Mutating a minibinder against RecX

The target is the regulatory protein RecX from Prevotellaceae: MKITDFNTAFQWASSRCARRETCRKDIETKLRDTELPASVAEAVVERLESEGFIDQARFARAFVHDKFEYDRWGRLKIAQALRLKGIDRKDIESALAETIDEEQYAETLRRLLRSKQQTLRFNPDDKREAYAASQKLLRFAASRGFEPHLVFEAVEQLSDE

The starting binder is: MIEELLEELLEMLETSKNPKITAEAAEIYIEELFTYNNDGELSKEDFKYFRKEINKAADKMSK

Folding the sequences together gives this model.
Amino acid sequence: MKITDFNTAFQWASSRCARRETCRKDIETKLRDTELPASVAEAVVERLESEGFIDQARFARAFVHDKFEYDRWGRLKIAQALRLKGIDRKDIESALAETIDEEQYAETLRRLLRSKQQTLRFNPDDKREAYAASQKLLRFAASRGFEPHLVFEAVEQLSDE
Amino acid sequence: MIEELLEELLEMLETSKNPKITAEAAEIYIEELFTYNNDGELSKEDFKYFRKEINKAADKMSK
């Protein structure tokens, strides 16, 4: 399908939204790569939102679910990605709170750290090696966007085993 | 958000049984967040400030 006017752009975009939850910025980026005038692209996006094809809060919830469940990202990394997609702070906060179960979140972090620890091949009775391993676990969890209080607690628990 | 993270780290120091070890871990955590660069939210000056405040708090608790 060639995107040459409002109708073809709307047909393309609405079909895309029907297959996968899509945010406003993702559609805007795709339409920017066409020869559409900016005013037409904006009208398409406004129409998509008014008809419910785009809903930023709904997108945020789907995004949080996908990134936590399948990519095992922590909330800080998910929030950063949503900010880059132009999602408002309140929608980000609501999506995180509504979508992630706290007990499951803590268990996922613990499992990630245990799996990472097993790759480190260190002597747990050697205090210098154990400390170095803890530093690597902290870096790994921080890079995946998990909050400090959960990470410190989880790393401490693994060290006490 | 950056200030909230610092407050969280300082709170963990206040409840830590080993404040110097906890401060060292906090520096690692902040360094990793700086490396990921949240659109410049954490500057080199911010990192130095957080490190200084964390160490100051750890020294206070050891007294």
């Amino acid at each position: 399908m060639k995107i040459t006017d409002f109708n073809t752009a709307f047909q393309w975009a609405s079909s895309r939204c029907a297959r996968r939850e899509t945010c406003r910025k993702d559609i805007e980026t795709k339409l920017r790569d066409t020869e559409l005038p900016a005013s037409v692209a904006e009208a398409v996006v406004e129409r998509l939102e008014s008809e419910g094809f785009i809903d930023q809060a709904r997108f945020a919830r789907a995004f949080v679910h996908d990134k936590f469940e399948y990519d095992r990202w922590g909330r800080l990394k998910i929030a950063q990605a949503l900010r880059l997609k132009g999602i408002d702070r309140k929608d980000i906060e609501s999506a995180l709170a509504e979508t992630i179960d706290e007990e499951q979140y803590a268990e996922t972090l613990r499992r990630l750290l245990r799996s990472k620890q097993q790759t480190l091949r260190f002597n747990p009775d050697d205090k210098r090696e154990a400390y170095a391993a803890s530093q690597k676990l902290l870096r790994f969890a921080a890079s995946r966007g998990f909050e400090p209080h959960l990470v410190f607690e989880a790393v401490e628990q693994l060290s006490d085993e | 958000m950056i200030e909230e993270l610092l407050e969280e780290l300082l709170e963990m120091l206040e409840t830590s049984k080993n404040p110097k070890i906890t401060a060292e871990a906090a520096e690692i955590y902040i360094e990793e967040l700086f490396t990921y660069n949240n659109d410049g939210e954490l500057s080199k000056e911010d990192f130095k400030y957080f490190r200084k405040e964390i160490n100051k708090a750890a020294d206070k608790m050891s007294k």

The site centers on the target's helices carrying Tyr131 to Ser143 and Pro148 to Phe152, and the loop between them. The binder meets it with helix 1, helix 2 and the following loop, which reaches toward the target's Arg83. The binder has 63 residues, so every higher number below belongs to the target. All structures and binding effects here are computed, and none has been measured.

The first step is p.Ala25Leu, in helix 2, where alanine rests against the target's Phe152. Does it make the predicted association less stable? No, association becomes more stable, and this variant is now the current lead. Leucine keeps Phe152 and also reaches Pro148, so the larger side chain probably fills spare room on this nonpolar surface.

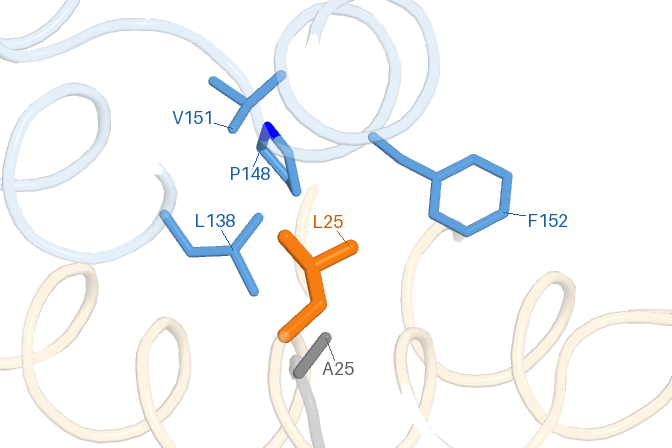
The p.Ala25Leu site near Pro148 and Phe152, with the old side chain gray, the new one orange and target residues blue. The close-ups each come from a single predicted structure, whose polar contacts are dashed; the description keeps to bonds found in a majority of the models.

Next comes p.Asp39Leu + p.Glu41Val, in the binder's loop. Asp39 forms a salt bridge with Arg83, while Glu41 only grazes Arg89. What is the expected affinity change? An increase, so both mutations are kept. The binder shifts: Leu39 meets Ala81 and hydrogen bonds to Gln80 through its backbone, and Val41 lies against Gln80. Nonpolar side chains may let the loop settle closer, though neither mutation can be credited alone.

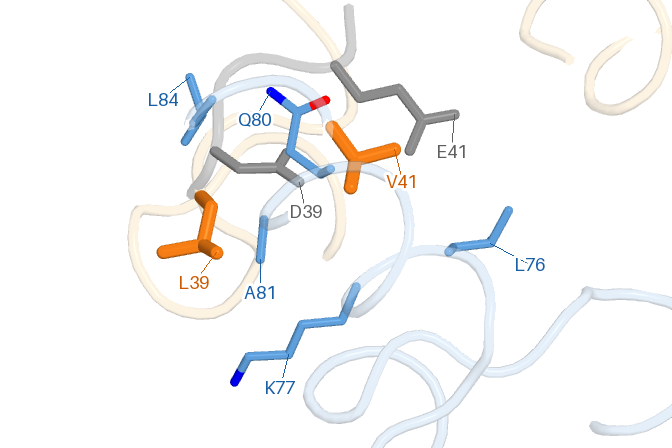
The p.Asp39Leu + p.Glu41Val sites near Gln80 and Ala81, with the old binder laid onto the new pose.

In helix 1, p.Met12Arg replaces a methionine touching Pro148 and Phe152. What is its predicted impact on binding strength? Binding strength decreases sharply, and the lead stands. No reliable bound arrangement emerges, so there are no new contacts to inspect. A charged group is probably costly to bury against proline and phenylalanine rings.

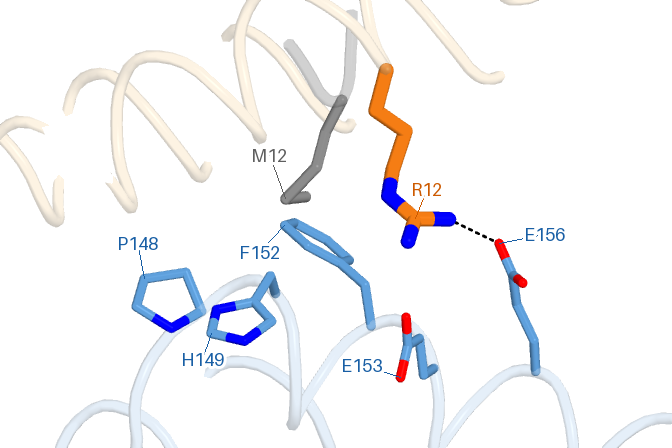
The p.Met12Arg site beside Pro148, His149 and Phe152.

In helix 2, p.Glu24Ile replaces a glutamate hydrogen bonded to Tyr131. Before it goes on an order sheet, is it predicted to hurt binding? Yes, binding suffers, and it is dropped. Isoleucine touches Tyr131, Gln135 and Leu138, but the binder moves, and its Leu5, Glu8 and Leu9 lose Pro148. The new packing apparently cannot repay the lost hydrogen bond and the displacement of helix 1.

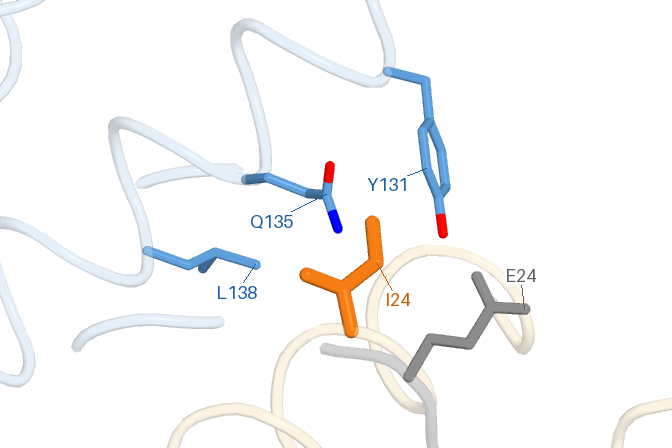
The p.Glu24Ile site with Tyr131, Gln135 and Leu138.

Consider p.Tyr29His + p.Glu32Lys, both in helix 2. Tyr29 sits among Leu138, Ala142, Glu147, Pro148 and Phe152 and hydrogen bonds to the Phe146 backbone. Glu32 touches Ala142 and Ser143 and forms a salt bridge with Arg139. Is the modelled association less stable? Yes, far less, and the pair is discarded. The variant cannot be placed on the target with confidence. Histidine may fall short of the backbone partner, and lysine would face a like charge, but their effects cannot be separated.

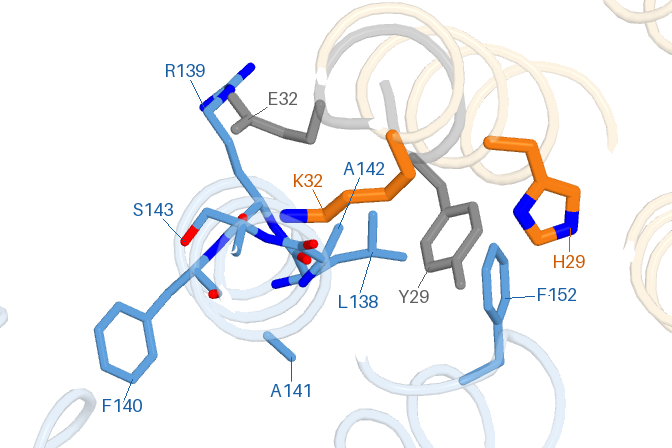
The p.Tyr29His + p.Glu32Lys variant laid onto the earlier pose, near Arg139, Ala142 and Phe152.

The next step is p.Leu5Asn + p.Tyr29Phe. Leu5, in helix 1, contacts Leu76 and Pro148, and Tyr29 still bonds to the Phe146 backbone. How is affinity expected to change? It falls steeply, leaving the lead in place. Again the binding position is uncertain. Phenylalanine, like histidine, lacks the tyrosine hydroxyl, which suggests that this group matters, but a polar asparagine at a nonpolar contact could also be responsible.

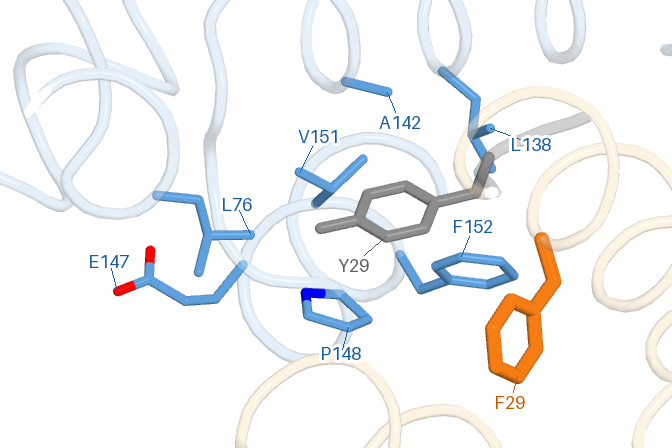
The p.Tyr29Phe site laid onto the earlier pose, near Ala142, Pro148 and Phe152.

With p.Leu9Val + p.Thr22Leu, both helices change. Leu9 leans on Pro148, and Thr22 just brushes Phe152. What happens to predicted binding strength? It decreases greatly, and neither mutation is kept. Val9 touches Pro148 and Phe152, and Leu22 meets Phe152, but the binder's Leu25 loses Phe152 while Glu8 and Met12 lose Pro148. The newcomers may disturb a good fit, although these contacts hardly explain so large a loss.

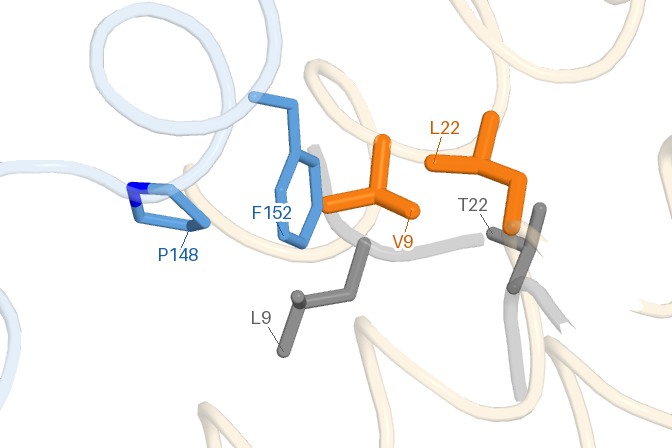
The p.Leu9Val + p.Thr22Leu sites with Pro148 and Phe152.

In helix 2, p.Ala26Ile enlarges an alanine that scarcely reaches Phe152. Would ordering this variant cost any predicted binding? No, it actually helps, and it joins the current lead. Isoleucine settles against Phe152, and the binder's Glu8 gains a hydrogen bond to the His149 backbone. The added bulk probably closes a gap beside the aromatic ring.

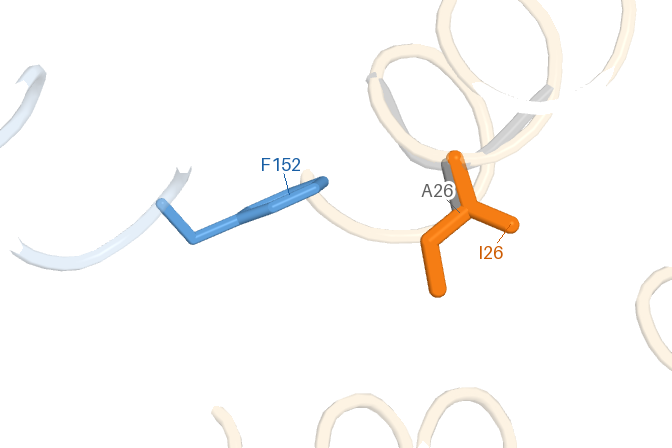
The p.Ala26Ile site next to Phe152.

Now take p.Glu8Gln + p.Ile21Met. Glu8, in helix 1, touches Pro148 and His149 and hydrogen bonds to both the side chain and backbone of His149. Ile21, in helix 2, contacts Tyr131. Does the pair weaken the modelled association? Yes, it becomes less stable, so the lead is unchanged. Met21 keeps Tyr131. Gln8 keeps Pro148 and the side-chain bond to His149 but loses the backbone bond, and the Glu32 salt bridge to Arg139 disappears. Those polar losses may explain the decline.

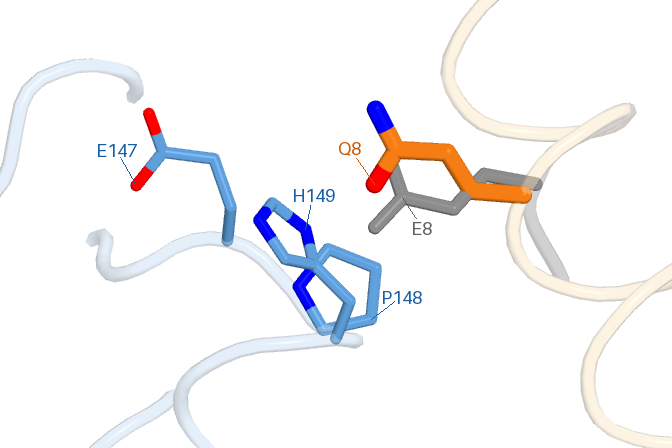
The p.Glu8Gln site with Glu147, Pro148 and His149.

In p.Met12Ile + p.Ile28Val, the outgoing methionine touches Pro148 and Phe152, and the outgoing isoleucine, in helix 2, touches Gln135, Leu138 and Arg139. What affinity change is expected? None to speak of, and the lead stays. Ile12 keeps the methionine's partners, while Val28 gives up only Leu138. Both positions seem to tolerate a similar nonpolar residue, though opposing effects could be canceling.

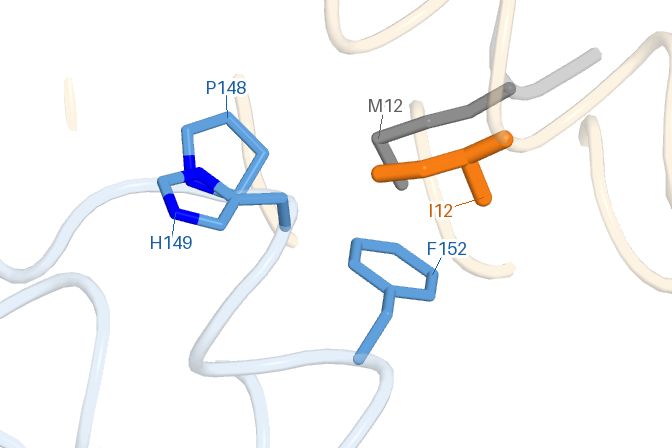
The p.Met12Ile site with Pro148, His149 and Phe152.

In the binder's loop, p.Asn37Glu alters a residue whose backbone hydrogen bonds to Lys77. How does computed binding strength respond? It decreases, and the mutation is set aside. Glutamate keeps that bond and touches Ser143, but forms no salt bridge with the lysine, and the binder's Val41 loses Leu76. Asparagine may suit the loop's shape better.

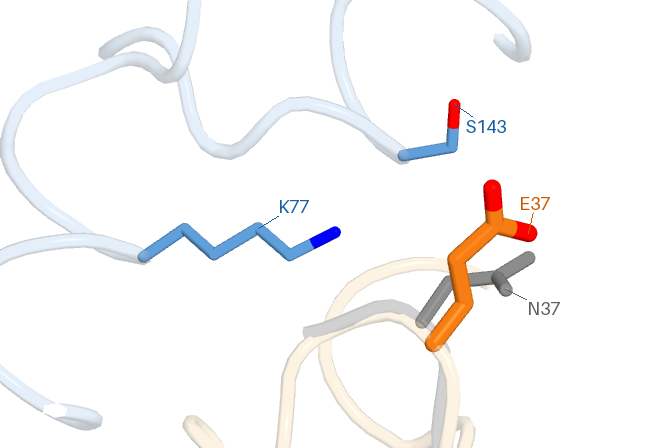
The p.Asn37Glu site with Lys77 and Ser143.

Here p.Glu8Gln is tried alone, replacing the glutamate that touches Pro148 and bonds to the side chain and backbone of His149. Should anyone ordering it expect weaker binding? Yes, predicted binding suffers, and the lead keeps Glu8. Glutamine again loses the backbone bond and its packing against His149. A carboxylate is probably the better hydrogen bond acceptor in this setting, and p.Ile21Met is not needed to explain the earlier decline.

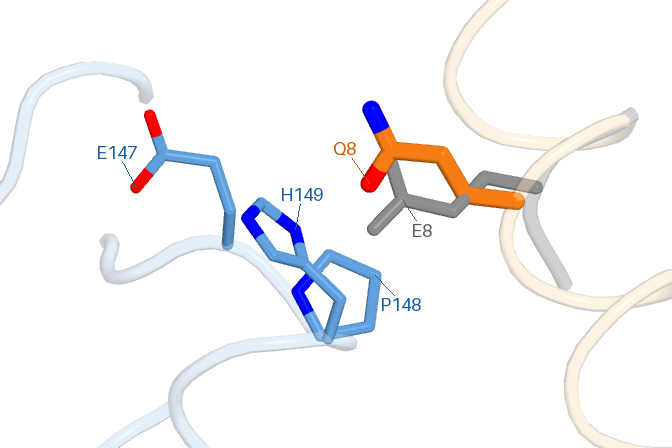
The lone p.Glu8Gln mutation beside Glu147, Pro148 and His149.

Back in helix 2, p.Ile28Arg replaces the isoleucine lying against Gln135, Leu138 and Arg139. Does it destabilize the predicted complex? Yes, association becomes less stable, and isoleucine stays. Arginine loses Leu138 and brings its positive charge close to Arg139. Repulsion is a likely cause, since the valine variant also lost Leu138 without an evident penalty.

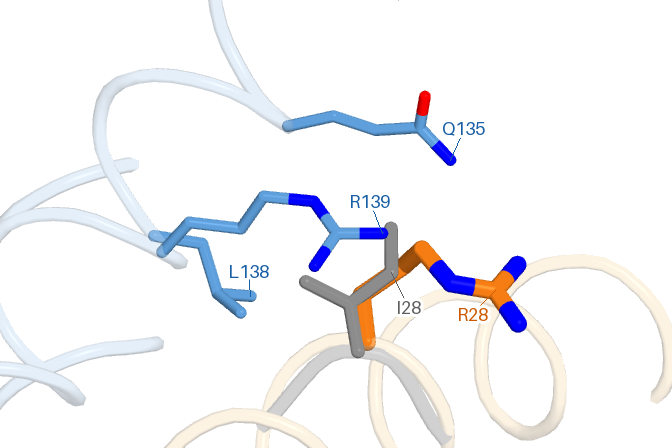
The p.Ile28Arg site with Gln135, Leu138 and Arg139.

The next step combines p.Glu8Leu + p.Glu24Ile + p.Asn37Gln + p.Leu39Glu. Glu8 hydrogen bonds to His149, Glu24 to Tyr131, and the Asn37 backbone to Lys77. Leu39 touches Trp73 and Ala81, its backbone bonded to Gln80. What is the expected effect on affinity? A decrease, so none is carried forward. Leu8 still touches Pro148 and His149, Ile24 and Gln37 make only glancing contact, and Glu39 meets Leu84. The hydrogen bonds at all these positions are gone, a plausible cause that cannot be pinned on one mutation.

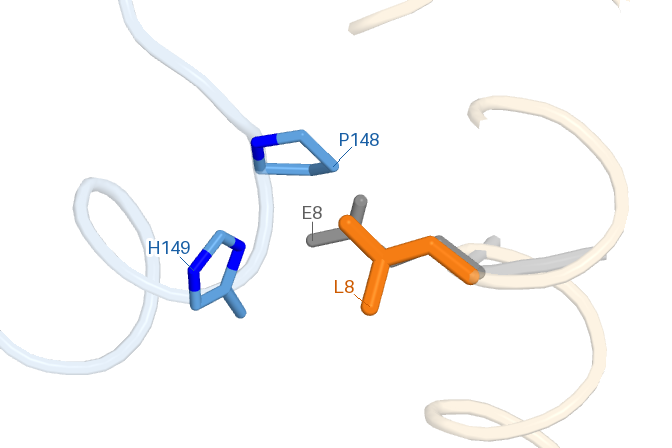
The p.Glu8Leu site with Pro148 and His149.

With p.Asn37Lys, a positive charge replaces the loop asparagine whose backbone bonds to Lys77. What is the modelled impact on binding strength? It decreases, and the lead holds. The backbone bond survives, but the binder's Tyr29 loses Glu147 and its Glu32 loses the salt bridge to Arg139. Since glutamate also fared worse here, side-chain length or loop geometry is a likelier reason than the sign of the charge.

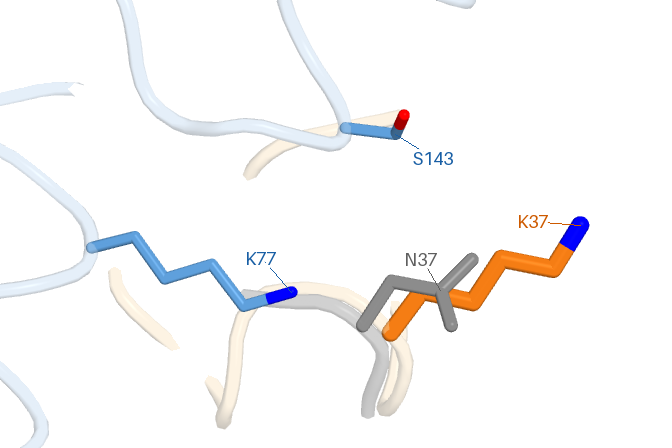
The p.Asn37Lys site with Lys77 and Ser143.

Consider p.Glu8Gln + p.Met12Ile + p.Ile21Met + p.Tyr36Gly. Glu8 bonds to His149, Met12 touches Pro148 and Phe152, Ile21 touches Tyr131, and Tyr36, in the loop, has no lasting target contact in the current lead. Before this set is ordered, is it predicted to hurt binding? No, it helps, and all four mutations are kept. Gln8 again lacks the bond to the His149 backbone, Ile12 and Met21 keep their predecessors' partners, and Gly36 makes no steady contact. Elsewhere, the binder's Leu5 gains Leu76, Leu25 gains Gln135, and Tyr29 trades Glu147 for Val151. These contacts do not clearly explain the gain. Glycine, the only mutation not tried before, may let the loop relax, but it is never tested alone.

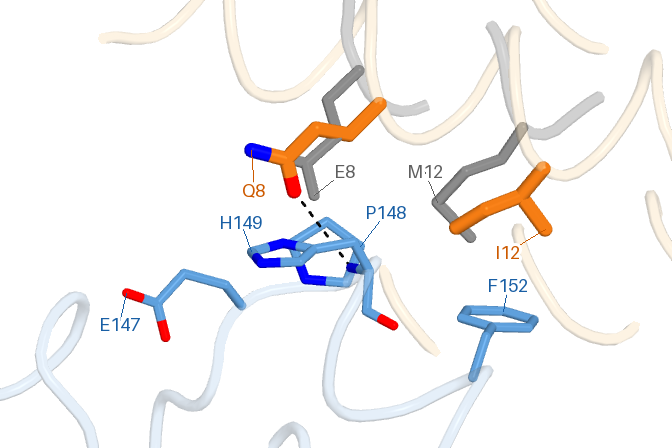
The p.Glu8Gln and p.Met12Ile sites with Glu147, Pro148, His149 and Phe152.

That variant is the best overall, with a confidently modelled interface and predicted binding far better than the start. It carries p.Glu8Gln + p.Met12Ile + p.Ile21Met + p.Ala25Leu + p.Ala26Ile + p.Tyr36Gly + p.Asp39Leu + p.Glu41Val.

Its sequence is: MIEELLEQLLEILETSKNPKMTAELIEIYIEELFTGNNLGVLSKEDFKYFRKEINKAADKMSK

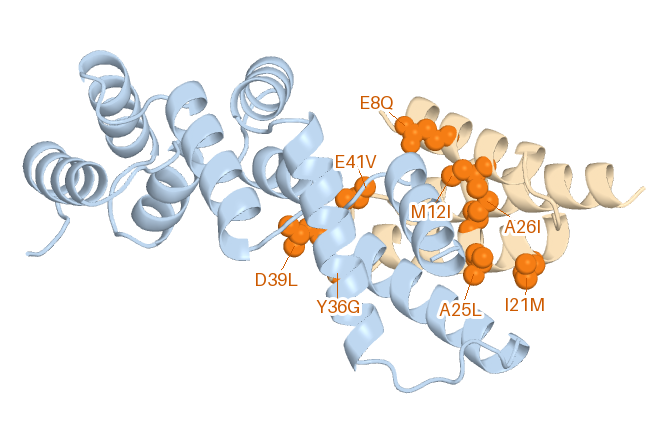
The final complex, with the target pale blue, the binder pale orange and side chains that differ from the start as orange spheres.

For this target, the predictions favor nonpolar cover over Pro148 and Phe152, supplied by the binder's Leu5, Leu9, methionine or isoleucine at 12, Leu25 and Ile26. The clearest gains come from enlarging the alanines at 25 and 26. Tyr29 belongs in the middle, bonded to the Phe146 backbone, although the evidence for it comes from paired mutations.

Around that core, the predictions favor Glu24 for Tyr131, a nonpolar residue at 28, Glu32 opposite Arg139, and a hydrogen bonding side chain at 8 for His149, where glutamine does worse than glutamate as a lone change but is accepted in the final combination. In the loop, they favor Asn37, Leu39 paired with Val41 near Gln80, and Gly36 in that same final combination. They disfavor arginine at 12, positive charge facing Arg139, longer charged residues at 37, and trading the Glu24 hydrogen bond for nonpolar contact.